A patch of leucine, valine and phenylalanine bordered by acidic side chains asks two things of a binder. The oily groups need shelter from water, while the charged ones must stay wet or find a polar partner. That was the problem posed by this site on an archaeal protein of the nicotinamide-nucleotide amidohydrolase family.

The target sequence: MACAESCTGGFISSAITDVSGASSCFMGSVIAYSNDVKKDILGVANETIDAHGAVSMECAREMVEGVERLFGSDLSLSVTGIAGPEGGTDAKPVGTVFIGVKERGSPPHVEGFLLGGLSRKGFKKEVSDRALGMLFGHALSLSSVE

The starting design, a lysine-rich, two-helix minibinder of 71 residues: LKKMKKELERQKKNIKIGILNFKAMFKRLKEEGLSKEMTKLNFKQGLELYKIIKAYKKRKKKFEKLEAAHN

This is the structural model for those sequences.
Amino acid sequence: MACAESCTGGFISSAITDVSGASSCFMGSVIAYSNDVKKDILGVANETIDAHGAVSMECAREMVEGVERLFGSDLSLSVTGIAGPEGGTDAKPVGTVFIGVKERGSPPHVEGFLLGGLSRKGFKKEVSDRALGMLFGHALSLSSVE
Amino acid sequence: LKKMKKELERQKKNIKIGILNFKAMFKRLKEEGLSKEMTKLNFKQGLELYKIIKAYKKRKKKFEKLEAAHN
Repeated sequence: MACAESCTGGFISSAITDVSGASSCFMGSVIAYSNDVKKDILGVANETIDAHGAVSMECAREMVEGVERLFGSDLSLSVTGIAGPEGGTDAKPVGTVFIGVKERGSPPHVEGFLLGGLSRKGFKKEVSDRALGMLFGHALSLSSVE
Repeated sequence: LKKMKKELERQKKNIKIGILNFKAMFKRLKEEGLSKEMTKLNFKQGLELYKIIKAYKKRKKKFEKLEAAHN
């Protein structure tokens, strides 16, 4: 599995590597904190960031597709959001986050959340826990074994 | 082919039970705010189940090719 992090700053990767034996399944991550890294390393389109912003369903989709392509991973995760205390807008307040999950050979699945009322570090932890839960909730579906 | 088909159906049944149990535990973790230790255990269990599912899908594809060639 591989991850594309932004607002979480490495918290997801750290949570994964806390598990003994994680090296058998975890390939690595890109911490695409800047828009240039999203574009140049993960291949997020300029048009996507211009039209929808870096914190968007469309950007999270392209991030998870990009990290899958870069690592050749069977299972991939992306997050992009606004940890605060600054950087929010009326349309995308502080605590806005999009999480993408993708299994190789399948379309990506992206969800948006509003996780308000958290400290910056609390937001990173909550996003990381939800992202990992969403990843395995998607990958462990009953339909995937039919 | 008969033995292989029976084994695949047994593995499929066990995987479905594992998925339901994991999703129930994950839902409780999310709702109740379990400890960091319970979160790590749940992640480890999810990862192991994912590996089992991948192996099952590979064996199922191999079986389907053999079954098609037999028919």

All structures and outcomes here were computed, not measured. A script chose the swaps in the binder and applied them to the parent sequence, meaning the best design so far. They were carried forward only when the variant outranked that parent.

When K23P and Y50A were introduced into the starting design, predicted binding weakened. K23 had hydrogen-bonded to the backbone of target G137, and Y50 had rested on target L75 and A139. The variant could not be placed with confidence. Proline tends to break helices and alanine lacks the tyrosine ring, so either swap could have been responsible.

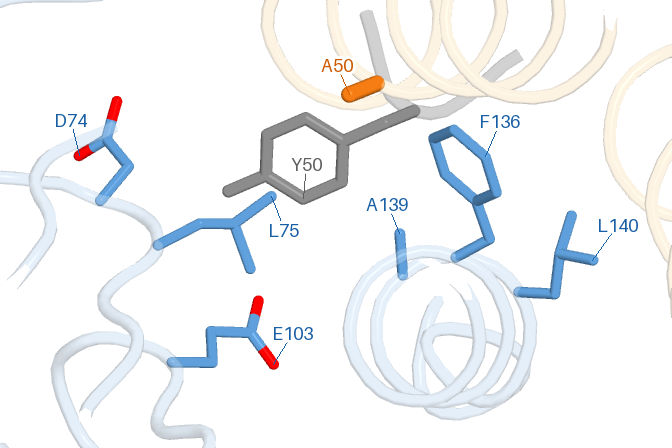
Y50A near target L75 and A139, with the old side chain in gray, the new one in orange and target residues in blue. Here and below, any dashes link polar atoms that lie close in one sampled model; the text counts only contacts that most of the models share.

Against the target, the form with N21E, F43L and I53K was predicted to perform better than the parent sequence. In the second helix, F43 had touched target L132, whereas the smaller leucine also reached A15, V19 and F136, suggesting a closer fit. K53 gave up isoleucine's contact with target L140, kept V145, and hydrogen-bonded to S144 and the backbone of A139. Position 21 had no lasting contact either way. All three swaps were kept.

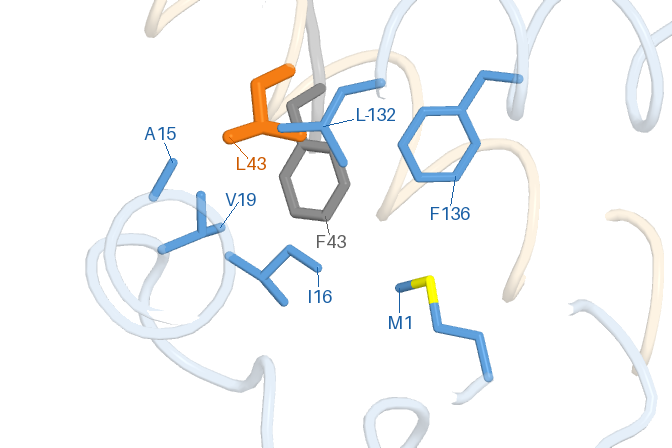
F43L among target A15, V19, L132 and F136.

Given I19W and L20V, the model expected diminished binding. These neighbors in the first helix had covered target leucines, I19 lying against L140 and L142, and L20 against L142. No reliable bound arrangement emerged afterward. Tryptophan may have been too bulky, or valine too short and less comfortable in a helix.

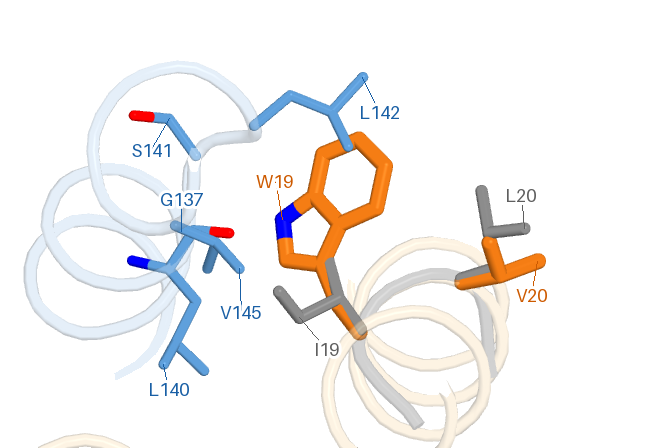
I19W and L20V beside target L140, S141 and L142.

Predicted binding with G46A and L47M improved. G46 had only grazed target F136 and L140, and alanine's methyl group now sat against F136. Methionine at 47 retained target M1, V19 and F136 while trading C25 for I16 and A22. Its flexible chain may have followed this oily surface more closely, and alanine may also have steadied the second helix. Both joined the parent sequence.

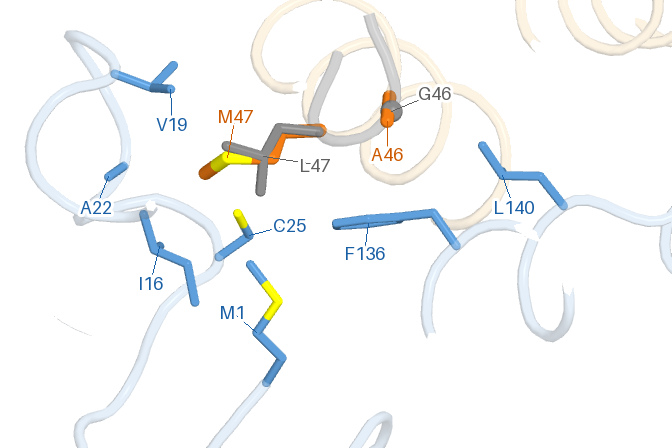
L47M and G46A with target I16, V19, A22 and F136.

Introducing I19R, F22Y and K51D weakened modelled binding. The binder shifted, and position 19 left target L140, S141 and L142 for V145. Y22 kept target L140 but lost F136, while D51 lacked the lysine's hydrogen bond to target S24. Binder K12 also lost its salt bridge to target E146. New contacts from binder K23 and M38 apparently did not make up for putting polar groups on a greasy face.

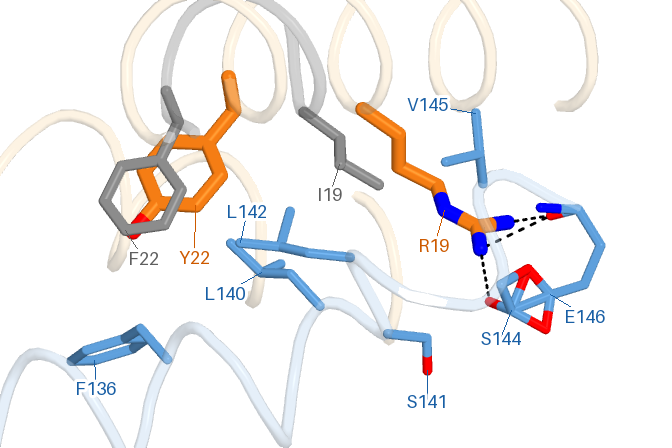
I19R and F22Y near target F136, L140, L142 and V145.

The variant carrying K16R, M47K and K53I performed far worse than the parent sequence in the prediction, and had no dependable placement. M47K looked the likeliest cause, since it put a charge where methionine had nestled among target I16, V19 and F136. However, K53I also removed a hydrogen-bonding group, and K16R altered a salt-bridge partner of target E146.

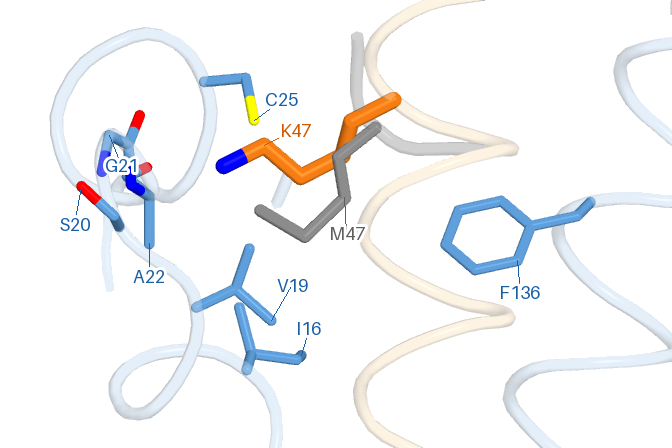
M47K among target I16, V19, A22, C25 and F136.

With I19M, F26M and Y50N, the model expected greatly diminished binding and could not settle on a complex. In the parent, I19 had met target L140, S141 and L142, F26 had met G133, and Y50 had spread over L75, F136, A139 and L140. A small, polar asparagine was probably a poor substitute for that ring, though its effect was not isolated.

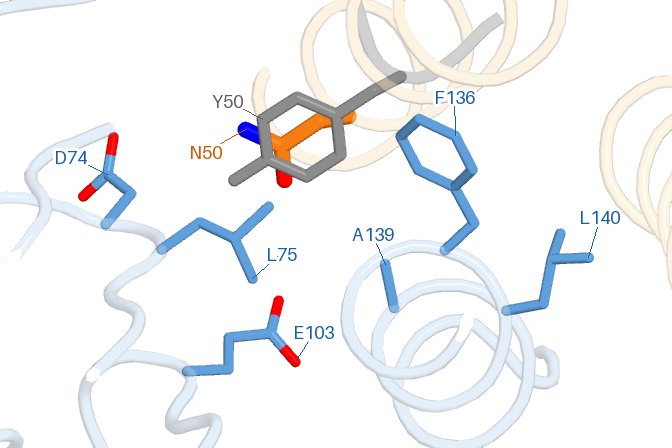
Y50N beside target L75, F136, A139 and L140.

Computed binding with F26H and T39K improved. T39, in the second helix, had hardly reached target D129, but the longer, positive lysine lay against it and formed a salt bridge. H26 only brushed target G133, where phenylalanine had made fuller contact. Elsewhere, binder Y50 gained a hydrogen bond to target E103. The new charge pair offered a plausible explanation, and both swaps went forward together.

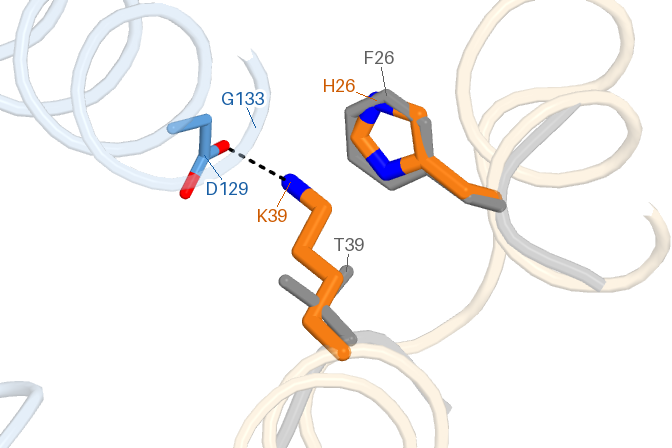
T39K and F26H with target D129 and G133.

When F22W, M25A and K54L entered the parent sequence, predicted binding improved. W22 preserved the contacts with target F136 and L140 and extended to G137, whose lack of a side chain may have left room for the broader ring. Position 25 stayed out of steady contact. L54 still touched target D74 but lost the salt bridge, and binder K23 lost its hydrogen bond to target G137. All three swaps were retained.

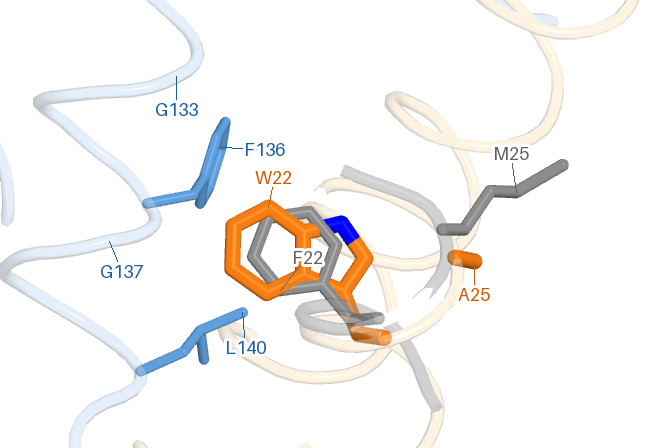
F22W and M25A, shown with target F136, G137 and L140.

The L49Q and L54N form was predicted to perform far worse than the parent sequence. The leucines had leaned on target L140 and D74, respectively, and neither amide held a contact. The binder moved, and its K12 and K16 lost their salt bridges to target E146. Losing nonpolar packing on one helix seemed to have unsettled the other.

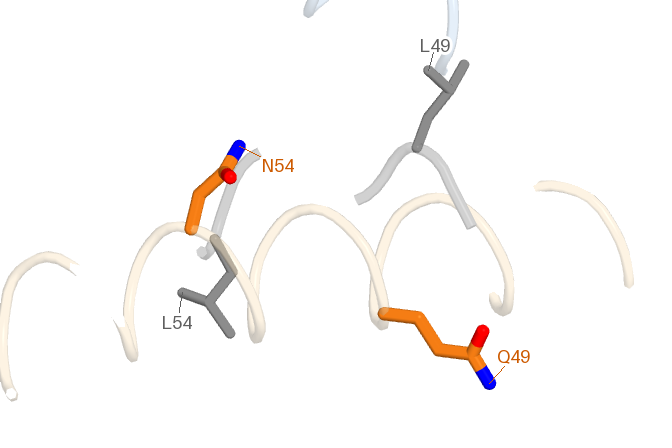
L54N and L49Q, with the old binder laid onto the new pose.

Given I19Y and A46V, the model expected much poorer binding and found no convincing way to seat the binder. I19 had fitted against target L140 and L142, and A46 against target F136. Both replacements added bulk near the middle of the interface, so crowding was a reasonable guess.

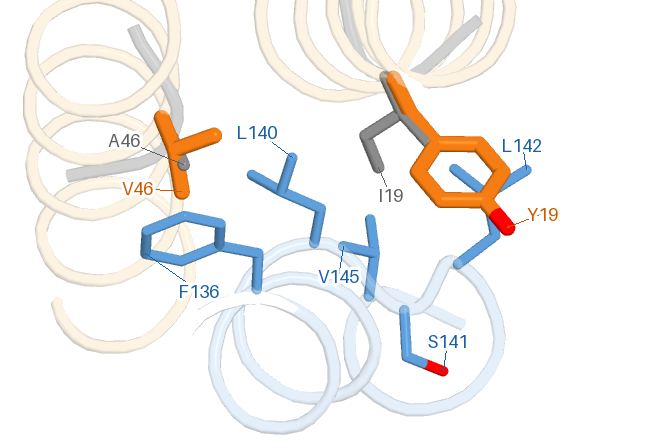
I19Y and A46V near target F136, L140 and L142.

Predicted binding with L43H, Y50D and K60H worsened sharply, leaving the binder's position uncertain. Histidine brought polarity to where L43 had touched target V19, L132 and F136. Aspartate replaced the ring at 50 with a negative charge near target D74 and E103, which may have repelled it. The lysine that had bonded to the backbone of target E146 was gone too.

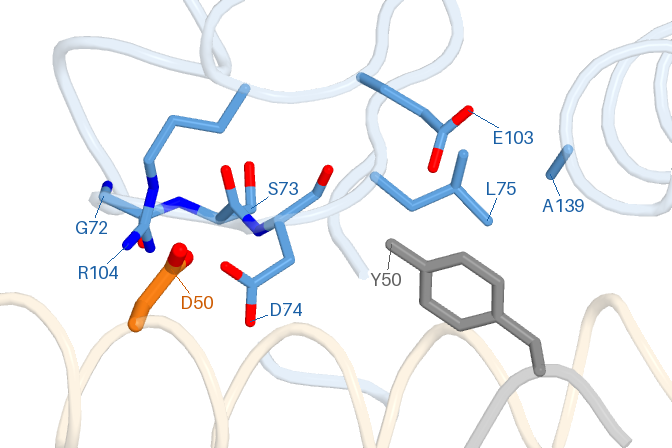
Y50D near target D74, L75 and E103, with the variant laid onto the earlier design's pose.

Putting L20R and Y50F into the parent sequence left predicted binding essentially unchanged. R20 still lay against target L142, presumably through its hydrocarbon stem. F50 lost the hydrogen bond to the backbone of target D74 but made contact with D74, L75, A139 and L140. The ring thus seemed more important than its hydroxyl, although a new salt bridge from binder K57 to target E103 may have compensated. Neither swap was kept.

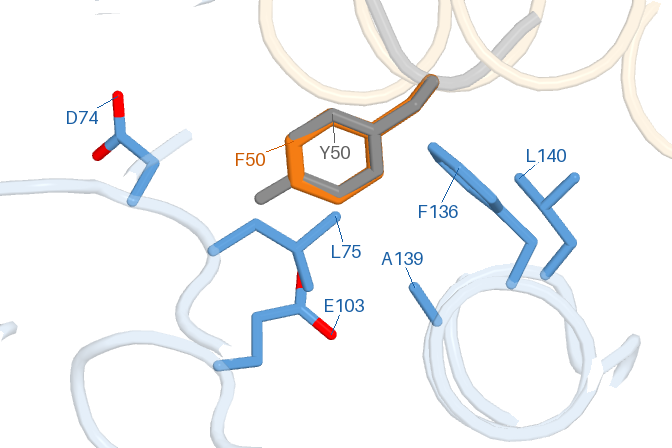
Y50F with target D74, L75, A139 and L140.

The Y50I and K60A form fared worse than the parent sequence in the model. Isoleucine contacted target L75, F136, A139 and L140, so packing at 50 survived. But the swaps removed hydrogen bonds to the backbones of target D74 and E146. Farther away, binder K40 lost its bond to target D18, and binder L43 slipped off target L132. Several small losses may have added up.

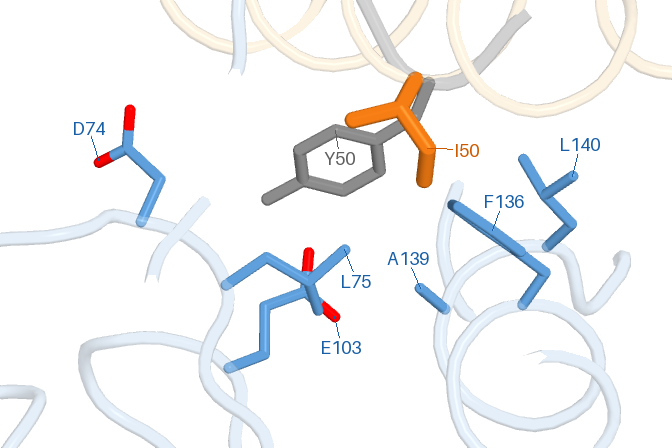
Y50I beside target D74, L75, F136 and L140.

For I15L, K16R and A46G, the model expected roughly unaltered binding. L15 touched target V145 as isoleucine had. R16 exchanged the salt bridge with target E146 for a hydrogen bond to the backbone of L142. G46 loosened the contact with target F136, while binder K23 regained its bond to target G137. Gains and losses may have cancelled, and the parent sequence stayed.

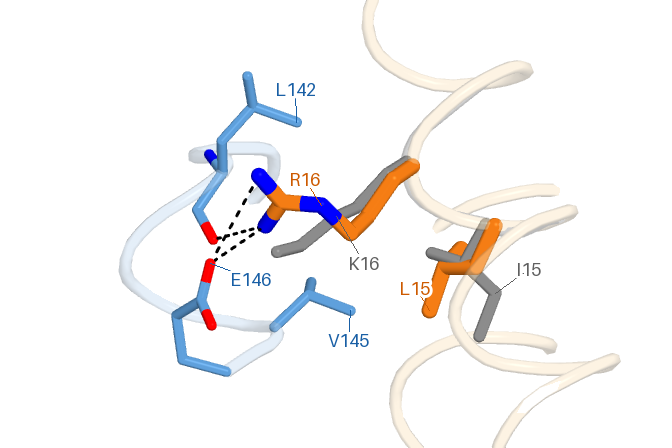
K16R and I15L near target L142, V145 and E146.

Modelled binding with K16Y, L49F and K51M worsened greatly. Y16 held on to target L142 but lost V145 and the E146 salt bridge. F49 still touched target L140, and position 51 went from skimming target S24 to resting on C25. Binder Y50 lost target L140, perhaps crowded by the new ring at 49, and binder K44 lost its bond to target S20. The missing salt bridge seemed an incomplete explanation, since the K16R variant had tolerated that loss.

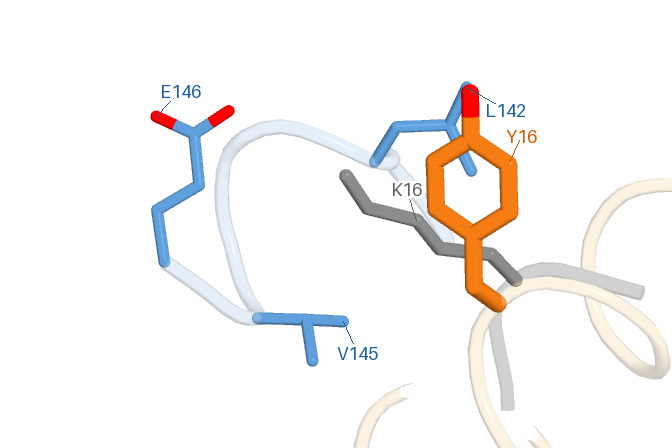
K16Y beside target L142, V145 and E146.

When L49A, Y50Q and K60I were introduced, predicted binding weakened severely, and no trustworthy complex emerged. L49 and Y50 had together covered target L75, A139 and L140, and K60 had bonded to the backbone of target E146. Shrinking one side chain and making its neighbor more polar probably stripped away too much of that cover.

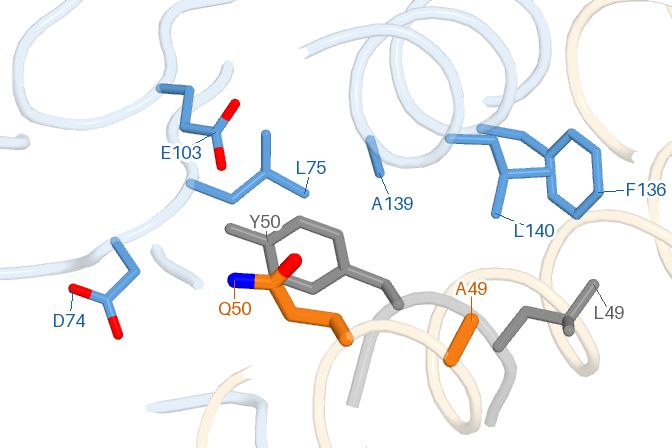
Y50Q and L49A with target L75, A139 and L140.

The form with E7D, L54K and K62R was predicted to perform on a par with the parent sequence. Positions 7 and 62 had no persistent contact before or after. K54 restored the salt bridge to target D74, but binder K44 and Y50 lost their hydrogen bonds to target S20 and D74. The added charge pair brought no evident net gain, and the swaps were dropped.

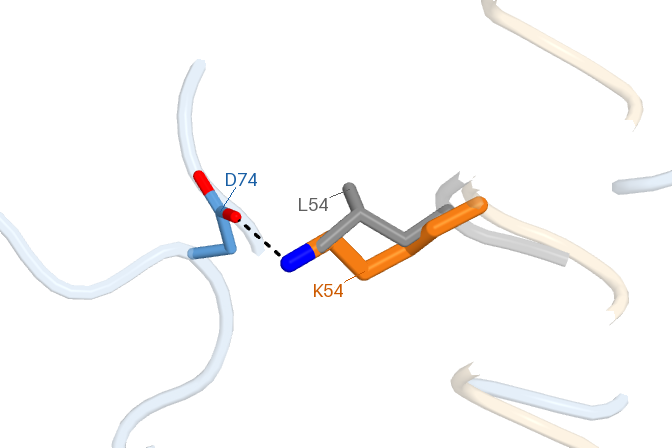
L54K next to target D74.

The best design overall combined N21E, F22W, M25A, F26H, T39K, F43L, G46A, L47M, I53K and K54L. It ranked far above the start, with a confidently predicted interface.

Its sequence: LKKMKKELERQKKNIKIGILEWKAAHKRLKEEGLSKEMKKLNLKQAMELYKIKLAYKKRKKKFEKLEAAHN

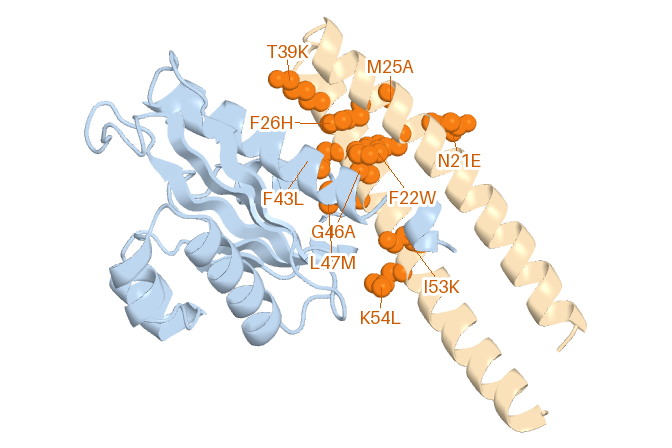
The whole final complex, with the target in pale blue, the binder in pale orange and side chains that differ from the start as orange spheres.

For this target, the predictions favored a nonpolar core of carefully sized side chains. Binder L43 and M47 covered the surface around target V19 and F136, while binder I19, W22, L49 and Y50 gathered around target L140. Position 50 did best with an aromatic ring, either tyrosine or phenylalanine, and position 46 with something as small as alanine or glycine. At the rim, the favored design used lysines: K39 for target D129, K12 and K16 for target E146, K60 for that residue's backbone, and K53 for target E103, A139 and S144.

Because swaps always came in groups, each preference remained an inference. With that caveat, the predictions favored avoiding proline within the first helix, large rings or arginine at 19, charged or polar side chains at 43, 47 and 49, and the loss of the ring at 50.